# Mutational notes on a 92-residue minibinder for a putative integral membrane protein from Actinokineospora

The target was a putative integral membrane protein from Actinokineospora; the sequence used may be a single domain of it.

Target sequence: MLALVLGGLPLTVLGADAARQPDNRAHVDRAETARAQARAVAIAEALFSYSSADLPAQRAEIADLITGDLVTQYTDLLDQAEKGVREQQVAFTSKVTHSGVRLLDPGKAEVLLFLTQSSTRPGEAPQSAGAQFVLTLVRGDSGWQQAKGSAIDLLGAR

Starting minibinder, 92 residues: SILALLIIFLQPHLAALAELDDDYKGDEDSAKKLADKEADYAGDFFDIDVDVDYIEKEDGYYKFEFEFDFKGEDQTIYIYVNEDNGKVIARS

Every structure and every binding effect described here came from computation; none was measured in an experiment. Each variant was compared with the best design so far, and its mutation was carried forward only if the variant ranked higher.

## The site and the starting pose

The target site combined a greasy groove with a polar, charged rim. Target residues F48, L70, Y74 and L77 lined one part of the groove, and A131, F133, I152 and L154 another. Around them lay Q73, D76, D79, Q80, Q117, R121, Q127 and R158. In the starting model, binder helix 1 ran along the groove, helix 2 set F45 and F46 against the target helix around Q80 to V85, and the binder's strands reached toward D76, Q80 and R158.

## Helix 1 and the loop before it

The first variant carried I8E, in the middle of binder helix 1. It ranked far lower, and the starting design was kept. I8 had sat among target residues F48, A131, F133 and L154, whereas the model of E8 settled on no reliable placement. The likely reason is that a charged carboxylate is poorly suited to such a nonpolar pocket.

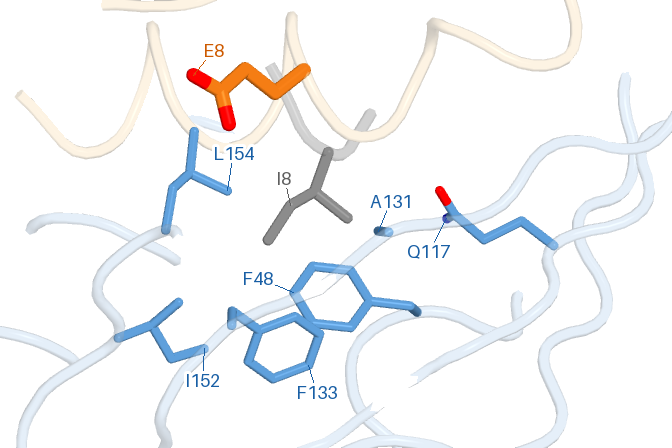
Close-up of I8E, with the variant laid onto the earlier design's pose: old side chain gray, new one orange, and target residues F48, Q117, A131, F133, I152 and L154 blue. Only one of the repeated predictions is pictured each time, with dashes for its possible hydrogen bonds; the discussion ignores those that don't recur across predictions.

S1L changed the loop residue just ahead of helix 1. This variant was inferior by the score and was dropped. S1 had paired backbone to backbone with target I152; L1 rested on target Q73 instead, and that hydrogen bond was gone. Its loss probably outweighed the added greasy contact. Binder I8 also lost its contact with target A131.

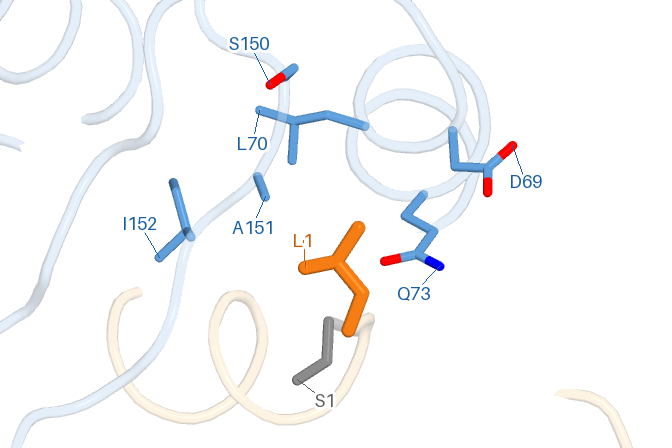
Close-up of S1L, with target residues D69, L70, Q73, S150, A151 and I152.

E19Y lay farther along helix 1, at the edge of the interface. The variant came out ahead in the prediction, so Y19 was carried forward. Both the old glutamate and the new tyrosine made only marginal contact with target Q127, and the contacts do not explain the gain.

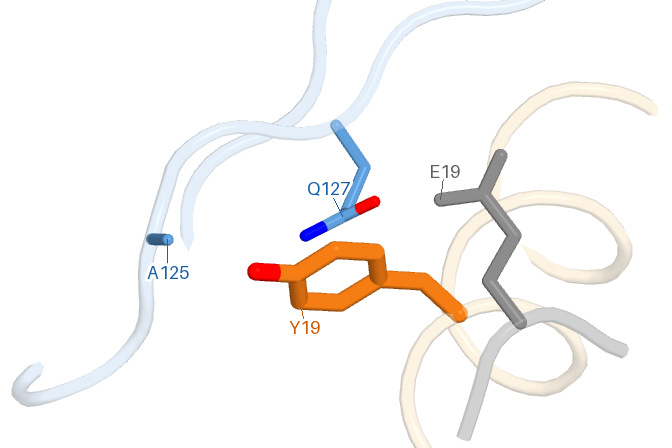
Close-up of E19Y, with target residues A125 and Q127.

With A4G, near the start of helix 1, the predicted effect was negative, and A4 stayed. The alanine had touched target I152 and L154, but G4 held no steady contact and the whole pose shifted. Glycine has no side chain with which to fill that space, which may account for the drop. Contacts from binder I8 to target A131 and from binder K71 to target Q80 disappeared as well.

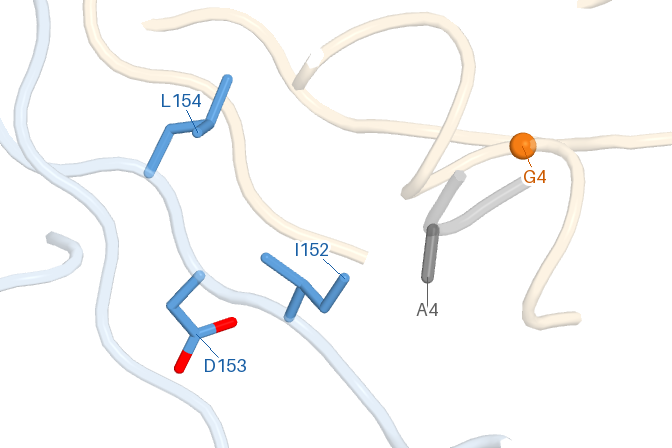
Close-up of A4G, with target residues I152, D153 and L154.

A16R placed a long, positively charged side chain on helix 1, where A16 had rested against target Q127. It ranked about level with the best design so far and was not adopted. R16 kept the Q127 contact and gained a salt bridge with target E124, but it also came close to target R121, which carries the same charge. Attraction and repulsion may roughly have cancelled.

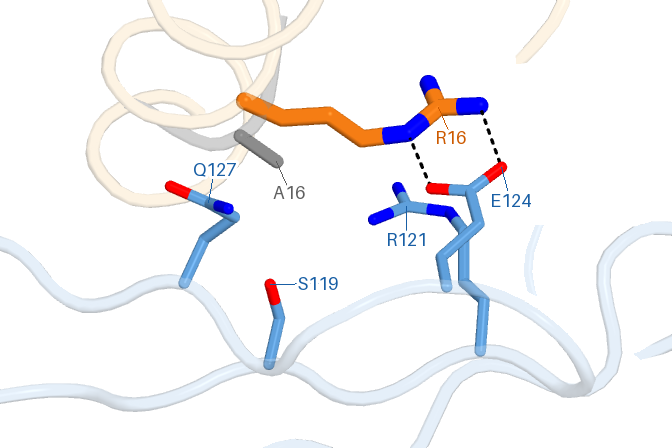
Close-up of A16R, with target residues S119, R121, E124 and Q127.

## Strand 2 and the middle of helix 1

F70Y added a single hydroxyl to an aromatic ring on binder strand 2. The variant fell far behind in the prediction, and F70 was retained. The phenylalanine had lain against target L77 and Q80; with tyrosine, no dependable pose emerged. The extra polar group may have been hard to accommodate beside L77, though without a trustworthy model this remains tentative.

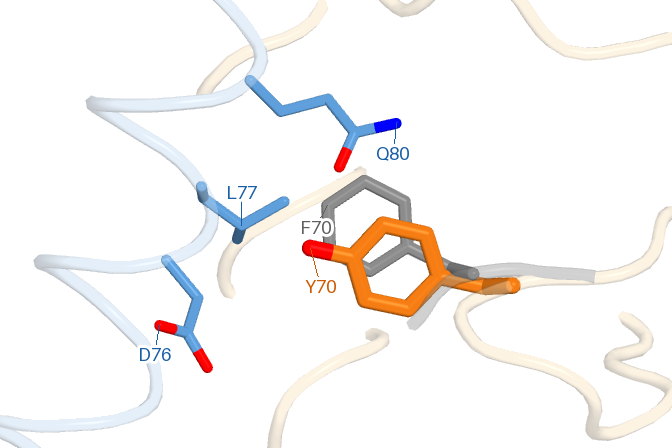
Close-up of F70Y, with target residues D76, L77 and Q80.

F9Q replaced a large aromatic side chain on helix 1 with a polar amide. It was superior by the score, and Q9 was carried forward. F9 had touched target F48, Y50, Y74 and L77. Q9 kept only Y50 and L77 but formed hydrogen bonds to target Y50 and Q117. Those bonds plausibly repaid the lost greasy contact, even though contacts from binder Y41 to target R121 and from binder F70 to target L77 were also lost.

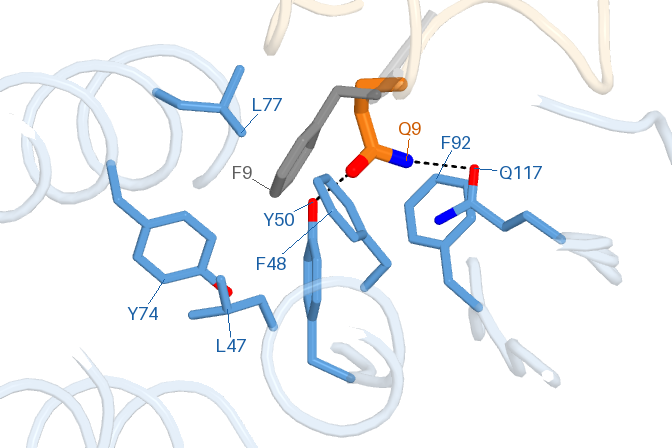
Close-up of F9Q, with target residues L47, F48, Y50, Y74, L77, F92 and Q117.

Y19A returned to position 19 and cut the tyrosine back to a methyl group. The variant ranked far higher, and A19 joined Q9 in the best design so far. Neither Y19 nor A19 held a steady target contact in these models. Elsewhere, binder R91 gained a contact with target R158 while binder A15 lost one with target A129, and these small shifts do not account for so large a gain.

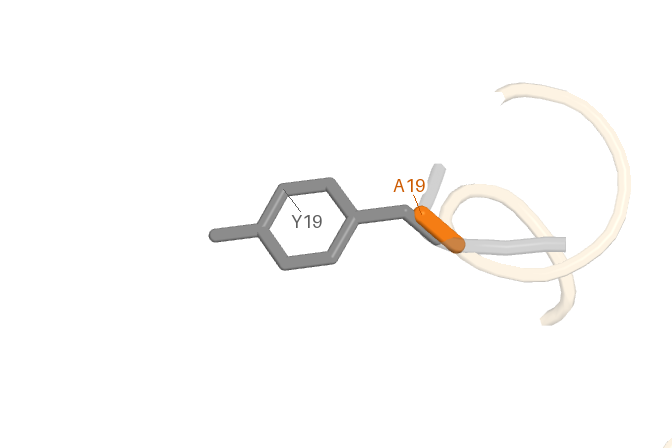
Close-up of Y19A, with no target residue near enough to be drawn.

A16R was then tried again, now alongside Q9 and A19. This time it ranked far lower, and A16 stayed. R16 made the same contacts as before: Q127, the salt bridge with E124, and the uneasy approach to R121. Binder P12 lost its contact with target Q127, and R91 lost its contact with target R158. Why the penalty was so much larger in this background is not clear from the contacts.

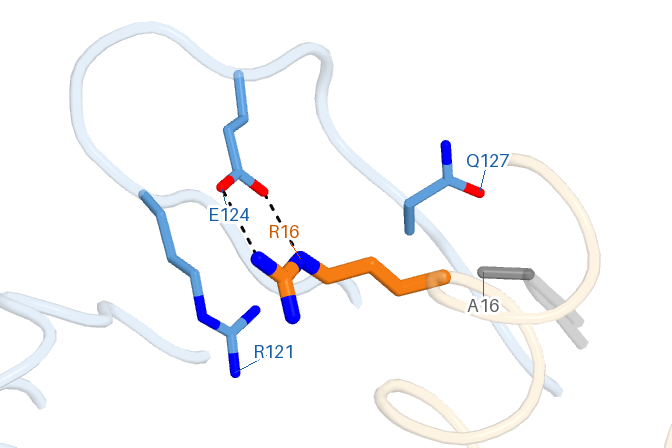
Close-up of A16R in the later background, with target residues R121, E124 and Q127.

## Helix 2 and the strands behind it

Y41E swapped a neutral aromatic residue on helix 2 for an acidic one. The predicted effect was strongly negative, and Y41 was kept. Y41 had formed a hydrogen bond to target R121; despite its opposite charge, E41 found no steady partner. Losing that bond probably contributed, as may the loss of the salt bridge between binder K71 and target D76.

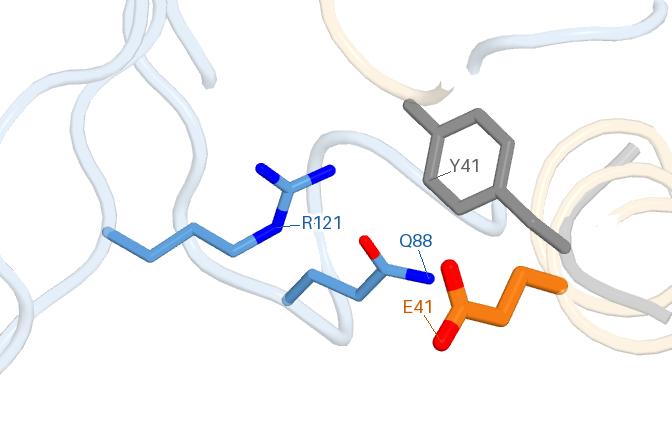
Close-up of Y41E, with target residues Q88 and R121.

V81I enlarged a strand 3 side chain by one carbon. It came out far behind in the prediction and was set aside. Neither V81 nor I81 had a steady target contact. Binder H13 gained a hydrogen bond to target R121, while P12 and R91 lost their contacts with target Q127 and R158. This mixed picture does not explain the size of the drop.

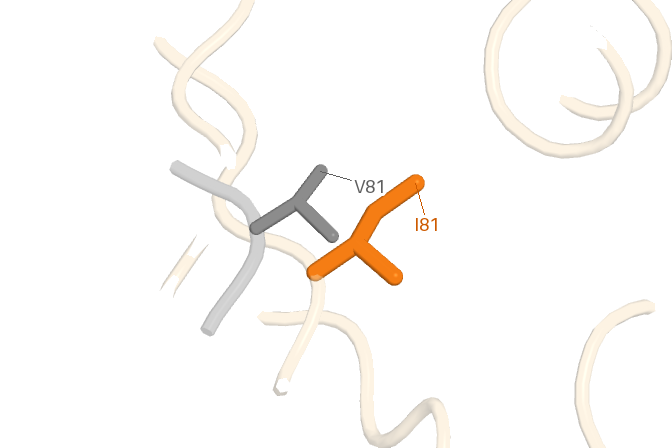
Close-up of V81I, with no target residue near enough to be drawn.

I55V made the opposite kind of change on strand 1, removing one carbon. The score hardly moved, and I55 remained. Neither side chain touched the target steadily, so a small trim between two nonpolar residues there would be expected to matter little.

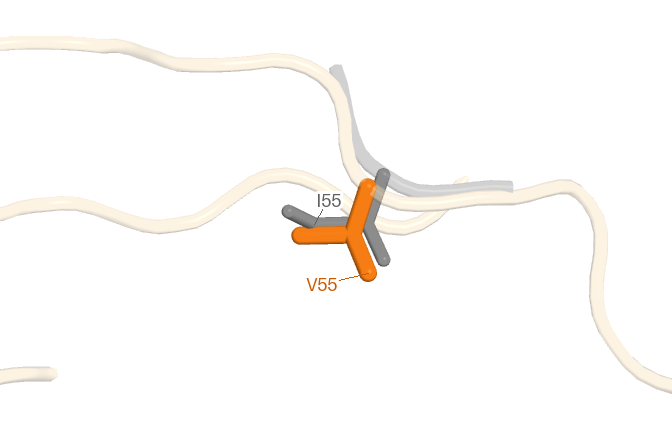
Close-up of I55V, with no target residue near enough to be drawn.

F45A removed an aromatic ring from helix 2. This variant ranked far lower, and F45 stayed. The ring had covered target A81, G84, V85 and F92, but A45 only grazed Q80 and the pose shifted. The loss of so much nonpolar surface is the likeliest cause. The hydrogen bond from binder Y41 to target R121 and the salt bridge from binder K71 to target D76 vanished too.

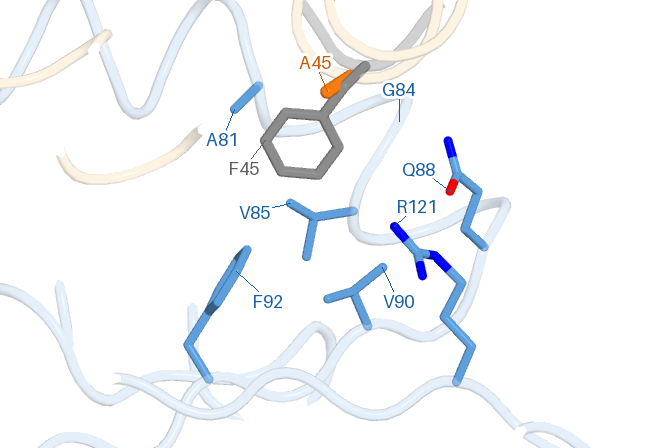
Close-up of F45A, with target residues A81, G84, V85, Q88, V90, F92 and R121.

## Helix 1 revisited

A4V tested a larger side chain at the position where glycine had been tried. It was far inferior by the score, and alanine was kept. V4 still touched target I152 and L154 and added D153, yet the backbone pairing between binder S1 and target I152 was lost. The bulkier side chain may have crowded this stretch.

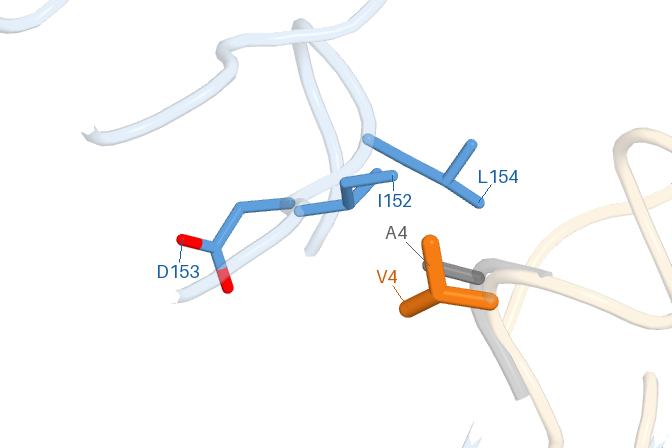
Close-up of A4V, with target residues I152, D153 and L154.

Q9W put a large aromatic side chain at position 9. The variant ranked far lower, and Q9 remained. W9 touched more of the target, namely F48, Y50, Y74, L77, L78 and A81, and its side chain formed a hydrogen bond to the backbone of L47. However, the hydrogen bonds to Y50 and Q117 were lost and the pose shifted. The tryptophan was probably too bulky to fit without disturbing its neighbors: binder F45, for one, lost its contact with target F92.

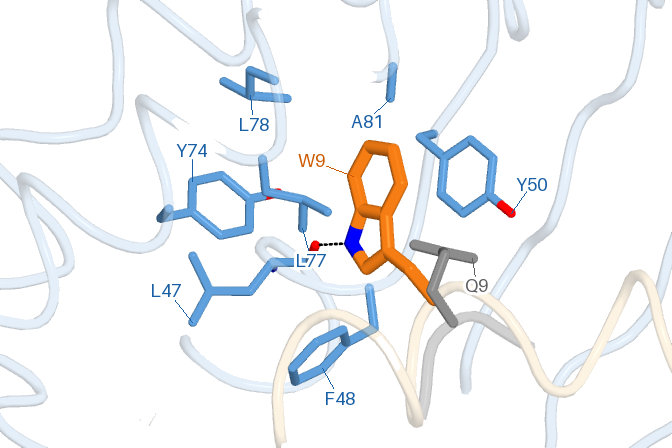
Close-up of Q9W, with target residues L47, F48, Y50, Y74, L77, L78 and A81.

## The best design

The best design overall differed from the start at two positions, with Q9 in place of F9 and A19 in place of E19. It ranked far higher than the starting design, and its interface was predicted with confidence.

Final minibinder: SILALLIIQLQPHLAALAALDDDYKGDEDSAKKLADKEADYAGDFFDIDVDVDYIEKEDGYYKFEFEFDFKGEDQTIYIYVNEDNGKVIARS

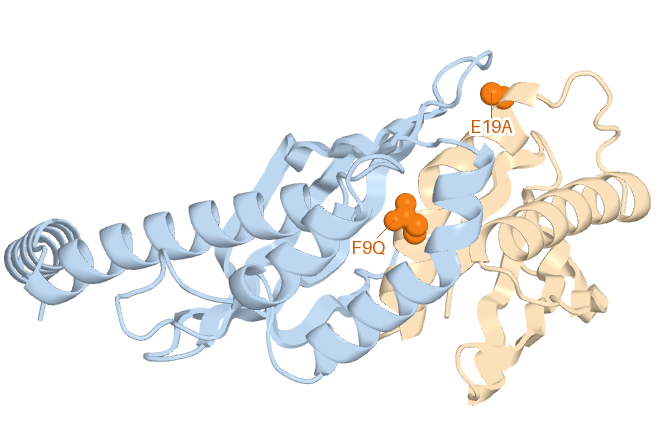
The whole final complex, with the target pale blue, the binder pale orange, and the side chains that differ from the start shown as orange spheres.

## What this target wants from a binder

The predictions favored a helix 1 that matched the groove closely. Position 8 needed a nonpolar side chain against F48, A131, F133 and L154, and glutamate was heavily penalized. Position 4 favored alanine, since both the smaller glycine and the larger valine ranked lower. At position 1, serine with its backbone pairing to I152 was preferred over leucine.

At position 9, glutamine, bonded to Y50 and Q117, outranked both aromatic residues tried, so more contact did not mean a better predicted result. Position 16 was best left as alanine: arginine near R121 ranged from neutral to strongly unfavorable, depending on the background.

On helix 2, F45 supplied the nonpolar cover for A81, G84, V85 and F92, and Y41 answered R121 better than glutamate did. On strand 2, phenylalanine at position 70 was favored over tyrosine.

Some lessons stayed empirical. Alanine was the best residue tried at position 19, and V81 tolerated no added bulk, but the contacts explained neither result. The predictions therefore favor a snug nonpolar core, neutral hydrogen-bonding groups near Y50, Q117 and R121, and caution about charge or bulk where the fit is already close.